Reshaping a minibinder against a Lentzea DinB family protein

The target is a DinB family protein from Lentzea.

Target sequence: MTMELNDLLHELNDQRRTFRVTMRGLTAAEAVKRTTVSELTLGGLLKHLTWCERGWTHILTEQPLPPPGMLDFDQYTWTGNDFGELLASYDEAVRATDEAVRTASLDKLVPLPSAPWDQDPQPMSIRRIVLHLIRETAQHAGHADILRETLDGQSTTASLYE

Starting minibinder: RLAELSPEDRATFDRLGAEAARIMDENAGADDKEAVYEEMAELFRENPDFMRRLIALLGPGMSLGDIAFQMYQNYKRKQRAQ

Folding the sequences together gives this model.
Amino acid sequence: MTMELNDLLHELNDQRRTFRVTMRGLTAAEAVKRTTVSELTLGGLLKHLTWCERGWTHILTEQPLPPPGMLDFDQYTWTGNDFGELLASYDEAVRATDEAVRTASLDKLVPLPSAPWDQDPQPMSIRRIVLHLIRETAQHAGHADILRETLDGQSTTASLYE
Amino acid sequence: RLAELSPEDRATFDRLGAEAARIMDENAGADDKEAVYEEMAELFRENPDFMRRLIALLGPGMSLGDIAFQMYQNYKRKQRAQ
Repeated sequence: MTMELNDLLHELNDQRRTFRVTMRGLTAAEAVKRTTVSELTLGGLLKHLTWCERGWTHILTEQPLPPPGMLDFDQYTWTGNDFGELLASYDEAVRATDEAVRTASLDKLVPLPSAPWDQDPQPMSIRRIVLHLIRETAQHAGHADILRETLDGQSTTASLYE
Repeated sequence: RLAELSPEDRATFDRLGAEAARIMDENAGADDKEAVYEEMAELFRENPDFMRRLIALLGPGMSLGDIAFQMYQNYKRKQRAQ
């Protein structure tokens, strides 16, 4: 594993841990609440990031396109009643991505799924996929931090050290 | 980046947001995800030049679902402001 790959995975895992802390002690009822002017909920963010992990791992390992869940337009909305199952799904998806990325070549180009506006998309490097996962996770960790603080006053910084 | 939309493209974004919100609200919890996908995809397919400009602003890696959620969120926010 190259130094670059190790650094990228370290950063991605730091963002995942920061995000995951916002979910500590959260109930299913709390996970579906809208607590800001945004439509985002904590459960929705967890669902979305789970699909991000699964979808991009499917792509970077060159499994047949499209990735599962690409057809799911409600990926930012979680309405289930088993939040523990959603958490377990996220934790498993993260582990699967790490396993796939550890043996990847960052320079390798992989095909992307087609879209209505782009029937022949340009391939993307695995480096760009990992950077995209870092960006998605960090951005939504910031969203989740604010949503959680608004919900019950819990601060991500304090939670990281408890 | 959405702030960079022309007034005409912003009006299109708002109009498509109302339609996307209808599709999402009417199909909440639907078992046939493919049918919902095709309805949403047709909405975007009918506006190809707008979609190309929007994707150029948002960048690669945006899924159809990501775009639909942005439109949905914009529509709901505007509904609350009224």

All structures and outcomes here are computed predictions, and none has been tested in the laboratory.

Step 1 applies K33E+R80Y to the starting binder, our first template, and predicted binding is much weaker. In the template, K33 forms salt bridges with the target's D72 and D74, and R80 with its E39. The variant cannot be placed reliably on the target. Removing these positive charges and setting a glutamate beside aspartates plausibly turns attraction into repulsion.

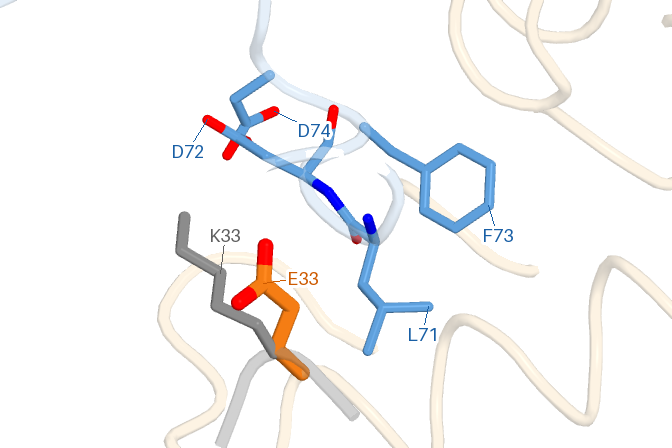
K33E near target L71, D72, F73 and D74, with the old side chain gray, the new one orange and target residues blue. These views use one predicted model apiece and draw its polar contacts as dashes; the text counts only contacts that most of the models share.

Step 2, K33F+E34K+I55A, gives weaker predicted binding. Phenylalanine cannot keep the lysine's salt bridges, E34K reverses a charge beside target L71, and alanine shortens a side chain that rested on target W117. The new binding geometry is uncertain, and any of the swaps could be responsible.

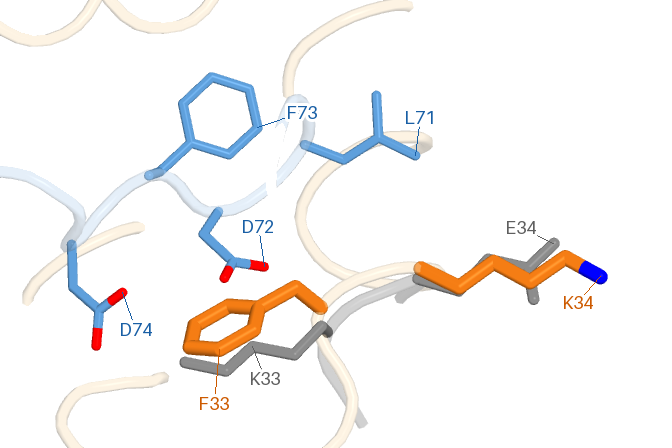
K33F and E34K beside target L71, D72, F73 and D74.

With K33E+V36I+Q73E in step 3, predicted binding weakens. The template's V36 grazes target F73, while its Q73 hydrogen-bonds to target S38 and the E39 backbone. No dependable complex emerges, but both new glutamates would face acidic target residues, which suggests repulsion.

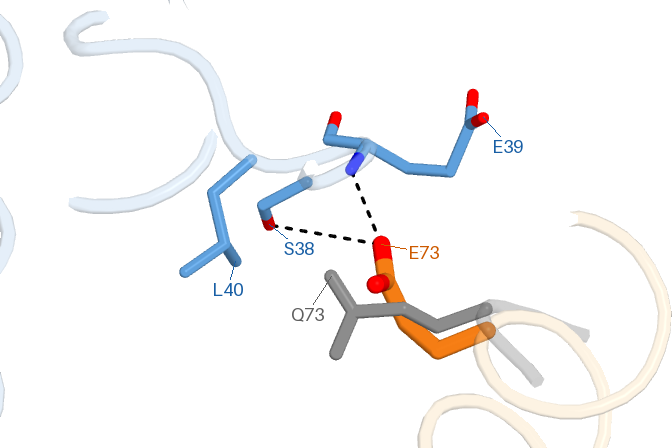
Q73E with target S38, E39 and L40.

Step 4 makes the single swap I67S, and binding is predicted to be weaker. The binder's I67 lies against target W117. Although the variant's placement is unresolved, a small polar serine is probably a poor substitute for isoleucine in covering a broad indole ring.

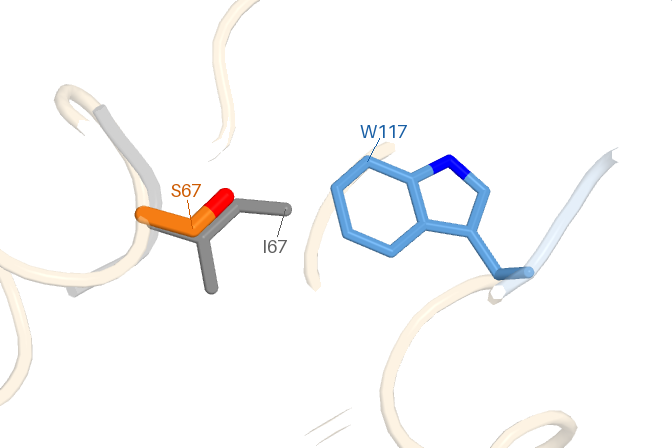
I67S next to target W117.

Step 5 tries F69W, leaving predicted binding about the same. Tryptophan meets target E39, L40 and Y76 just as phenylalanine does, so the larger ring finds no new partner. Elsewhere, binder K33 loses its salt bridge to target D74. The template stays as it is.

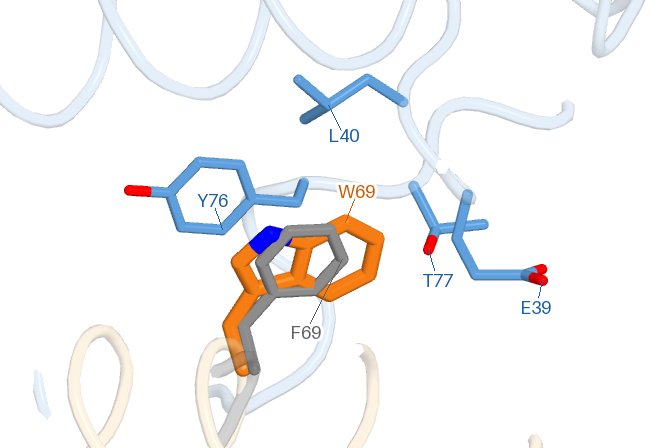
F69W among target E39, L40, Y76 and T77.

Step 6 combines F69W+Y72R, and predicted binding is stronger, making this the template. Where binder Y72 only brushed target E39, arginine forms a salt bridge. W69 now rests only on target Y76, and binder Q73 gives up its hydrogen bonds. Further off, binder A41 settles against target P116, F44 against target W117, and R52 hydrogen-bonds to the W117 backbone. Since F69W alone was neutral, the arginine is the likely source of the gain, at least alongside tryptophan.

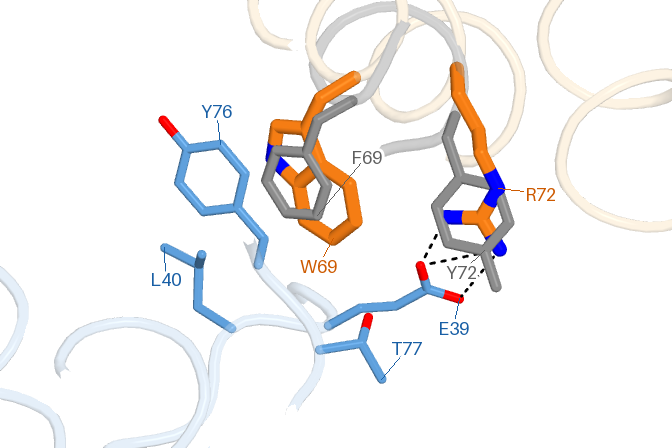
F69W and Y72R with target E39, L40, Y76 and T77.

In step 7, Y37E+A68L weakens predicted binding. Both positions keep their target partners, L71 and F73 for residue 37 and F73 for residue 68. Other contacts shift: binder K76 gains a salt bridge to target E39, for example, while K33 loses its bridge to target D72. Glutamate may suit these nonpolar neighbours poorly, or leucine may crowd them.

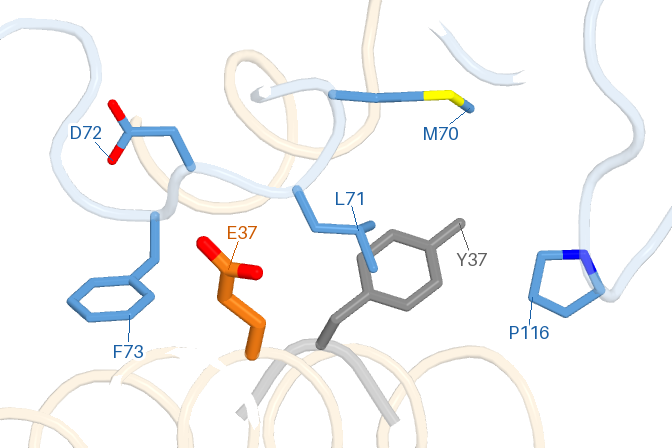
Y37E amid target M70, L71, D72, F73 and P116.

Step 8 is R52Y+W69N, for which predicted binding is weaker. Tyrosine at binder position 52 loses the hydrogen bond to the target's W117 backbone and finds no lasting contact. Asparagine at 69 still touches target Y76 but offers much less nonpolar surface than tryptophan. Either loss could matter.

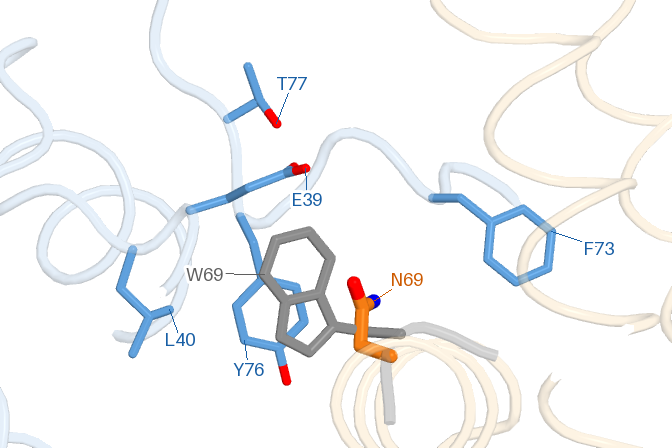
W69N with target E39, L40, F73, Y76 and T77.

Step 9 introduces M24K+G61Q+I67F, and predicted binding falls. In the template, M24 sits at the edge of target F73, loop residue G61 skims target W56 and H132, and I67 contacts target W117. The variant has no trustworthy arrangement, so a charge near an aromatic ring and excess bulk are only candidate explanations.

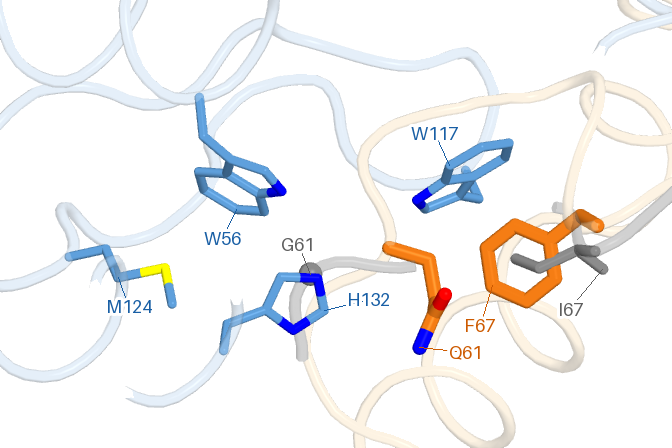
G61Q and I67F with target W56, W117, M124 and H132.

Step 10, A35R+I55S+Q73R, strengthens predicted binding, and all three swaps enter the template. Serine at 55 stays against target W117 and adds a hydrogen bond to it, which isoleucine's side chain cannot make. R35 has no stable target contact, R73 only skirts target S38 and L40, and binder E34 slips off target L71. The hydrogen bond is a plausible contributor, as is added positive charge near an acidic site, but neither is isolated.

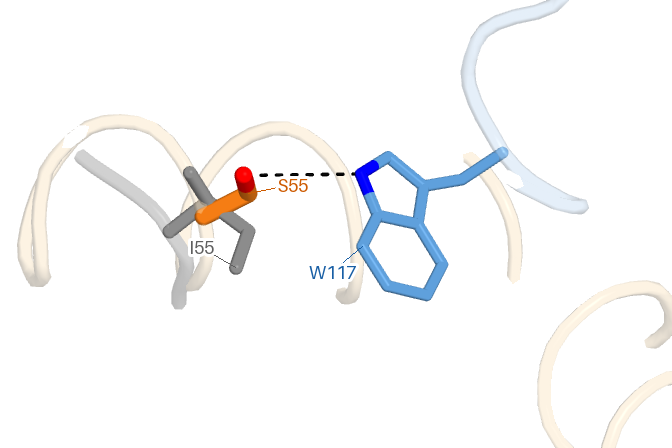
I55S beside target W117.

For L64G+R72K in step 11, the prediction is weaker binding. Lysine preserves the salt bridge to target E39, whereas glycine loses nearly all the packing that L64 made with target F73, P116 and W117. Binder R52 and S55 also lose interactions with W117, and binder D66 gains a hydrogen bond to target Y76 but approaches the like-charged E136. The missing leucine seems the likelier cause, though the swaps are not separated.

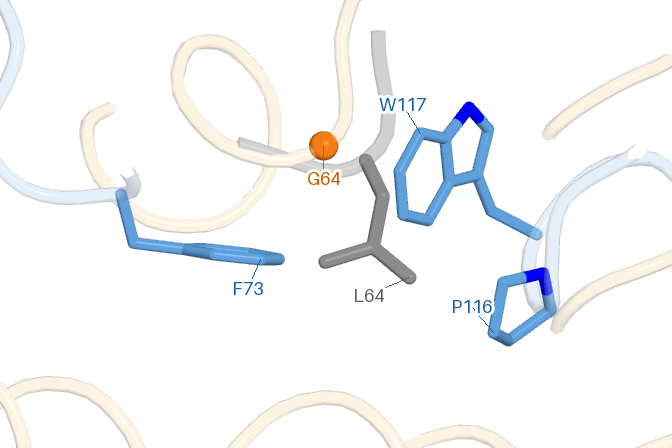
L64G facing target F73, P116 and W117.

Step 12 tests A20I alone, and stronger predicted binding makes it the template. Neither residue at this position in the binder's first helix makes steady contact with the target. Binder K33 gains packing with target F73 and E34 regains target L71, while binder Y37, L64 and A68 lose F73. These mixed changes do not explain the gain; isoleucine might act indirectly, by adjusting how the binder's helices sit together.

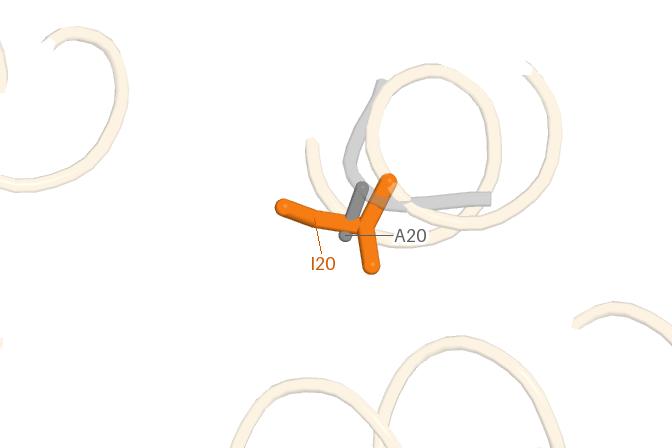
A20I, with no target residue near enough to draw.

In step 13, G61P leaves predicted binding essentially unchanged. The binder's loop glycine hardly reaches target W56 and H132, whereas proline nestles against target W56, L112 and M124. Added contact need not bring a net benefit, and the template keeps glycine.

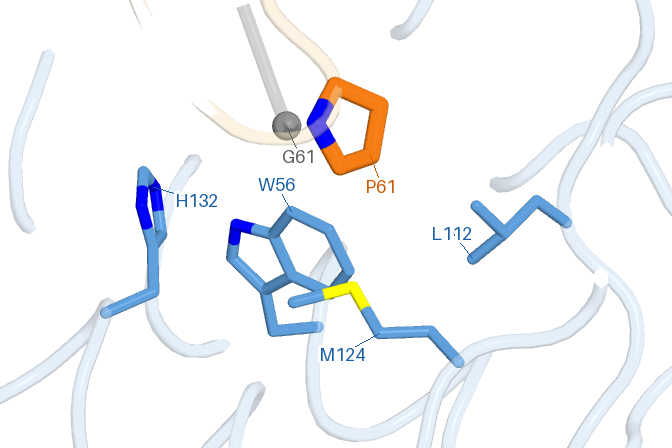
G61P with target W56, L112, M124 and H132.

Step 14 makes R45Q+G61S, and predicted binding comes out weaker. Glutamine retains the arginine's contact with target P116, serine gains packing and a hydrogen bond with target H132, and binder K33 recovers its bridge to target D74. However, binder D66 moves close to target E136. That repulsion or the lost positive charge may outweigh the gains, but the contacts give no clear answer.

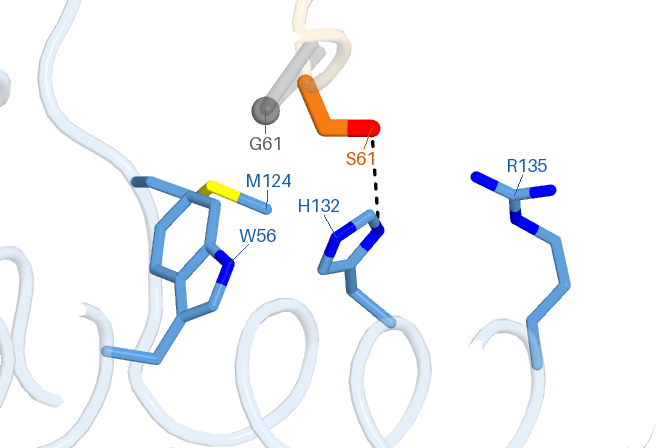
G61S near target W56, M124, H132 and R135.

Step 15, F44E, makes predicted binding far weaker. F44, in the binder's second helix, lies against target W117, and with glutamate there the complex has no well-defined arrangement. Because this swap stands alone, the loss belongs to position 44. It probably reflects both the missing aromatic packing and the cost of burying a charge.

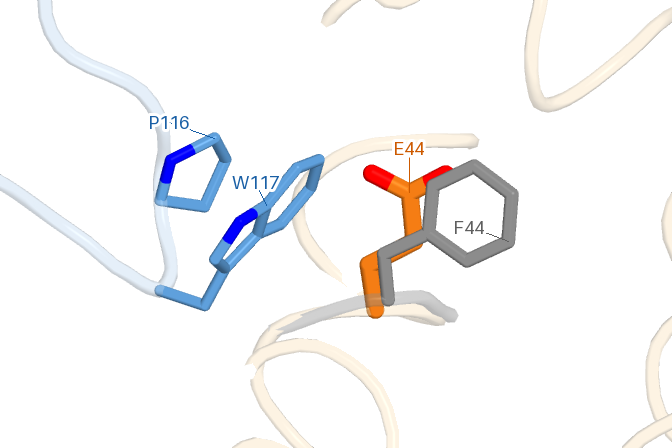
F44E alongside target P116 and W117.

With Y37L+L64G+R72Y in step 16, predicted binding drops sharply. The template uses Y37 against target L71, L64 against target P116 and W117, and R72 to pair with target E39. The variant's contacts cannot be read with confidence, but disturbing these separate anchors together is a reasonable explanation.

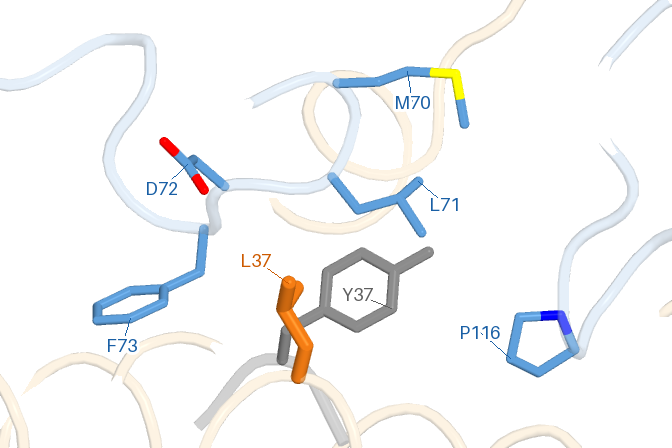
Y37L with target M70, L71, D72, F73 and P116.

Step 17 brings R1Q+K33Q+Q70E, and predicted binding is stronger, so the template takes all three. Binder positions 1 and 70 have no persistent target contact before or after. Glutamine at 33 keeps the lysine's packing against target D72 and F73 and adds hydrogen bonds to the backbone of F73 and D74. An amide can both donate and accept hydrogen bonds, which suits an exposed loop and may account for the gain, although the other swaps could contribute.

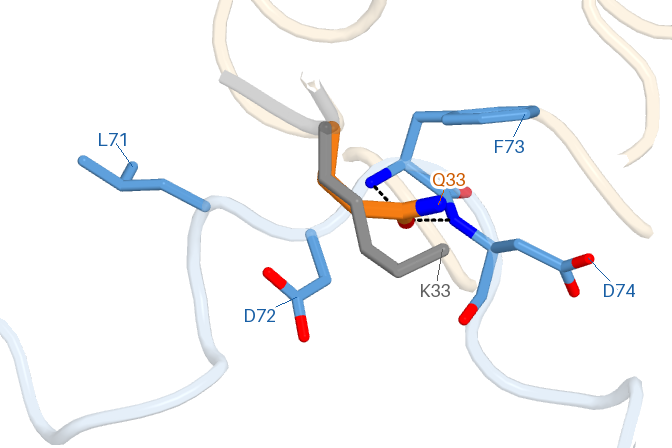
K33Q beside target L71, D72, F73 and D74.

Step 18 applies E34D+R80S, with much weaker predicted binding. Binder E34 leaned on target L71 and R80 on target V37, and neither shorter replacement holds a contact. Binder Q33 also loses its bond to the target's D74 backbone. New hydrogen bonds form from binder G61 and D66, but D66 again nears target E136. Side-chain reach appears to matter at one or both swapped positions.

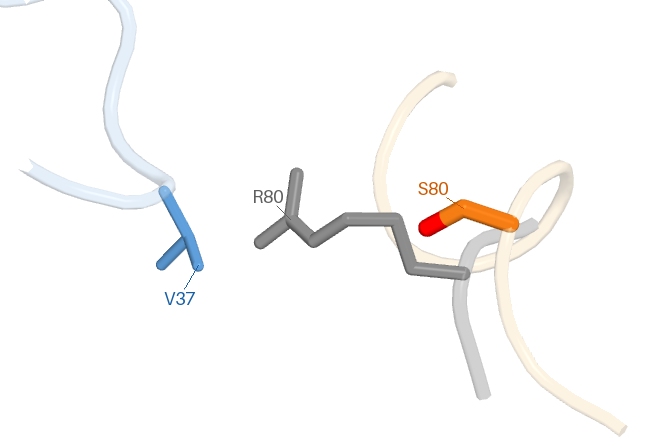
R80S next to target V37.

The best design is the template from step 17, with far stronger predicted binding than the start. It carries R1Q+A20I+K33Q+A35R+I55S+F69W+Q70E+Y72R+Q73R.

Final sequence: QLAELSPEDRATFDRLGAEIARIMDENAGADDQERVYEEMAELFRENPDFMRRLSALLGPGMSLGDIAWEMRRNYKRKQRAQ

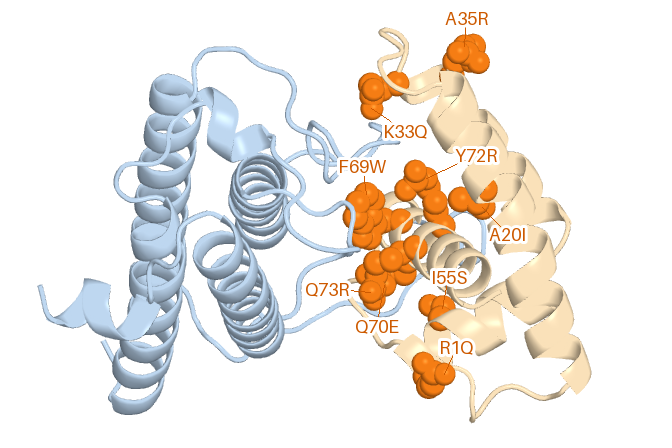
The final complex, with the target pale blue, the binder pale orange and side chains that differ from the start as orange spheres.

The predictions favor a binder that surrounds the target's hydrophobic loop residues with nonpolar side chains. Target W117 is held by binder F44, M51, L64 and I67, with single swaps supporting an aromatic residue at 44 and a hydrophobic one at 67, while serine is accommodated at 55. Binder A41, R45 and L64 cover neighbouring P116. Target F73 meets binder M24, V36 and M40, target L71 meets E34 and Y37, and target L40 and Y76 take a large aromatic at 69.

Around this packing, the predictions favor glutamine at binder position 33 for the target's loop backbone, arginine at 72 for target E39, long side chains at 34 and 80, and isoleucine at 20, away from the interface. They disfavor a charge at 44 and a small polar residue at 67. With less certainty, since the evidence comes from combined swaps, they also disfavor glycine at 64 and acidic residues at binder positions 33, 37 and 73.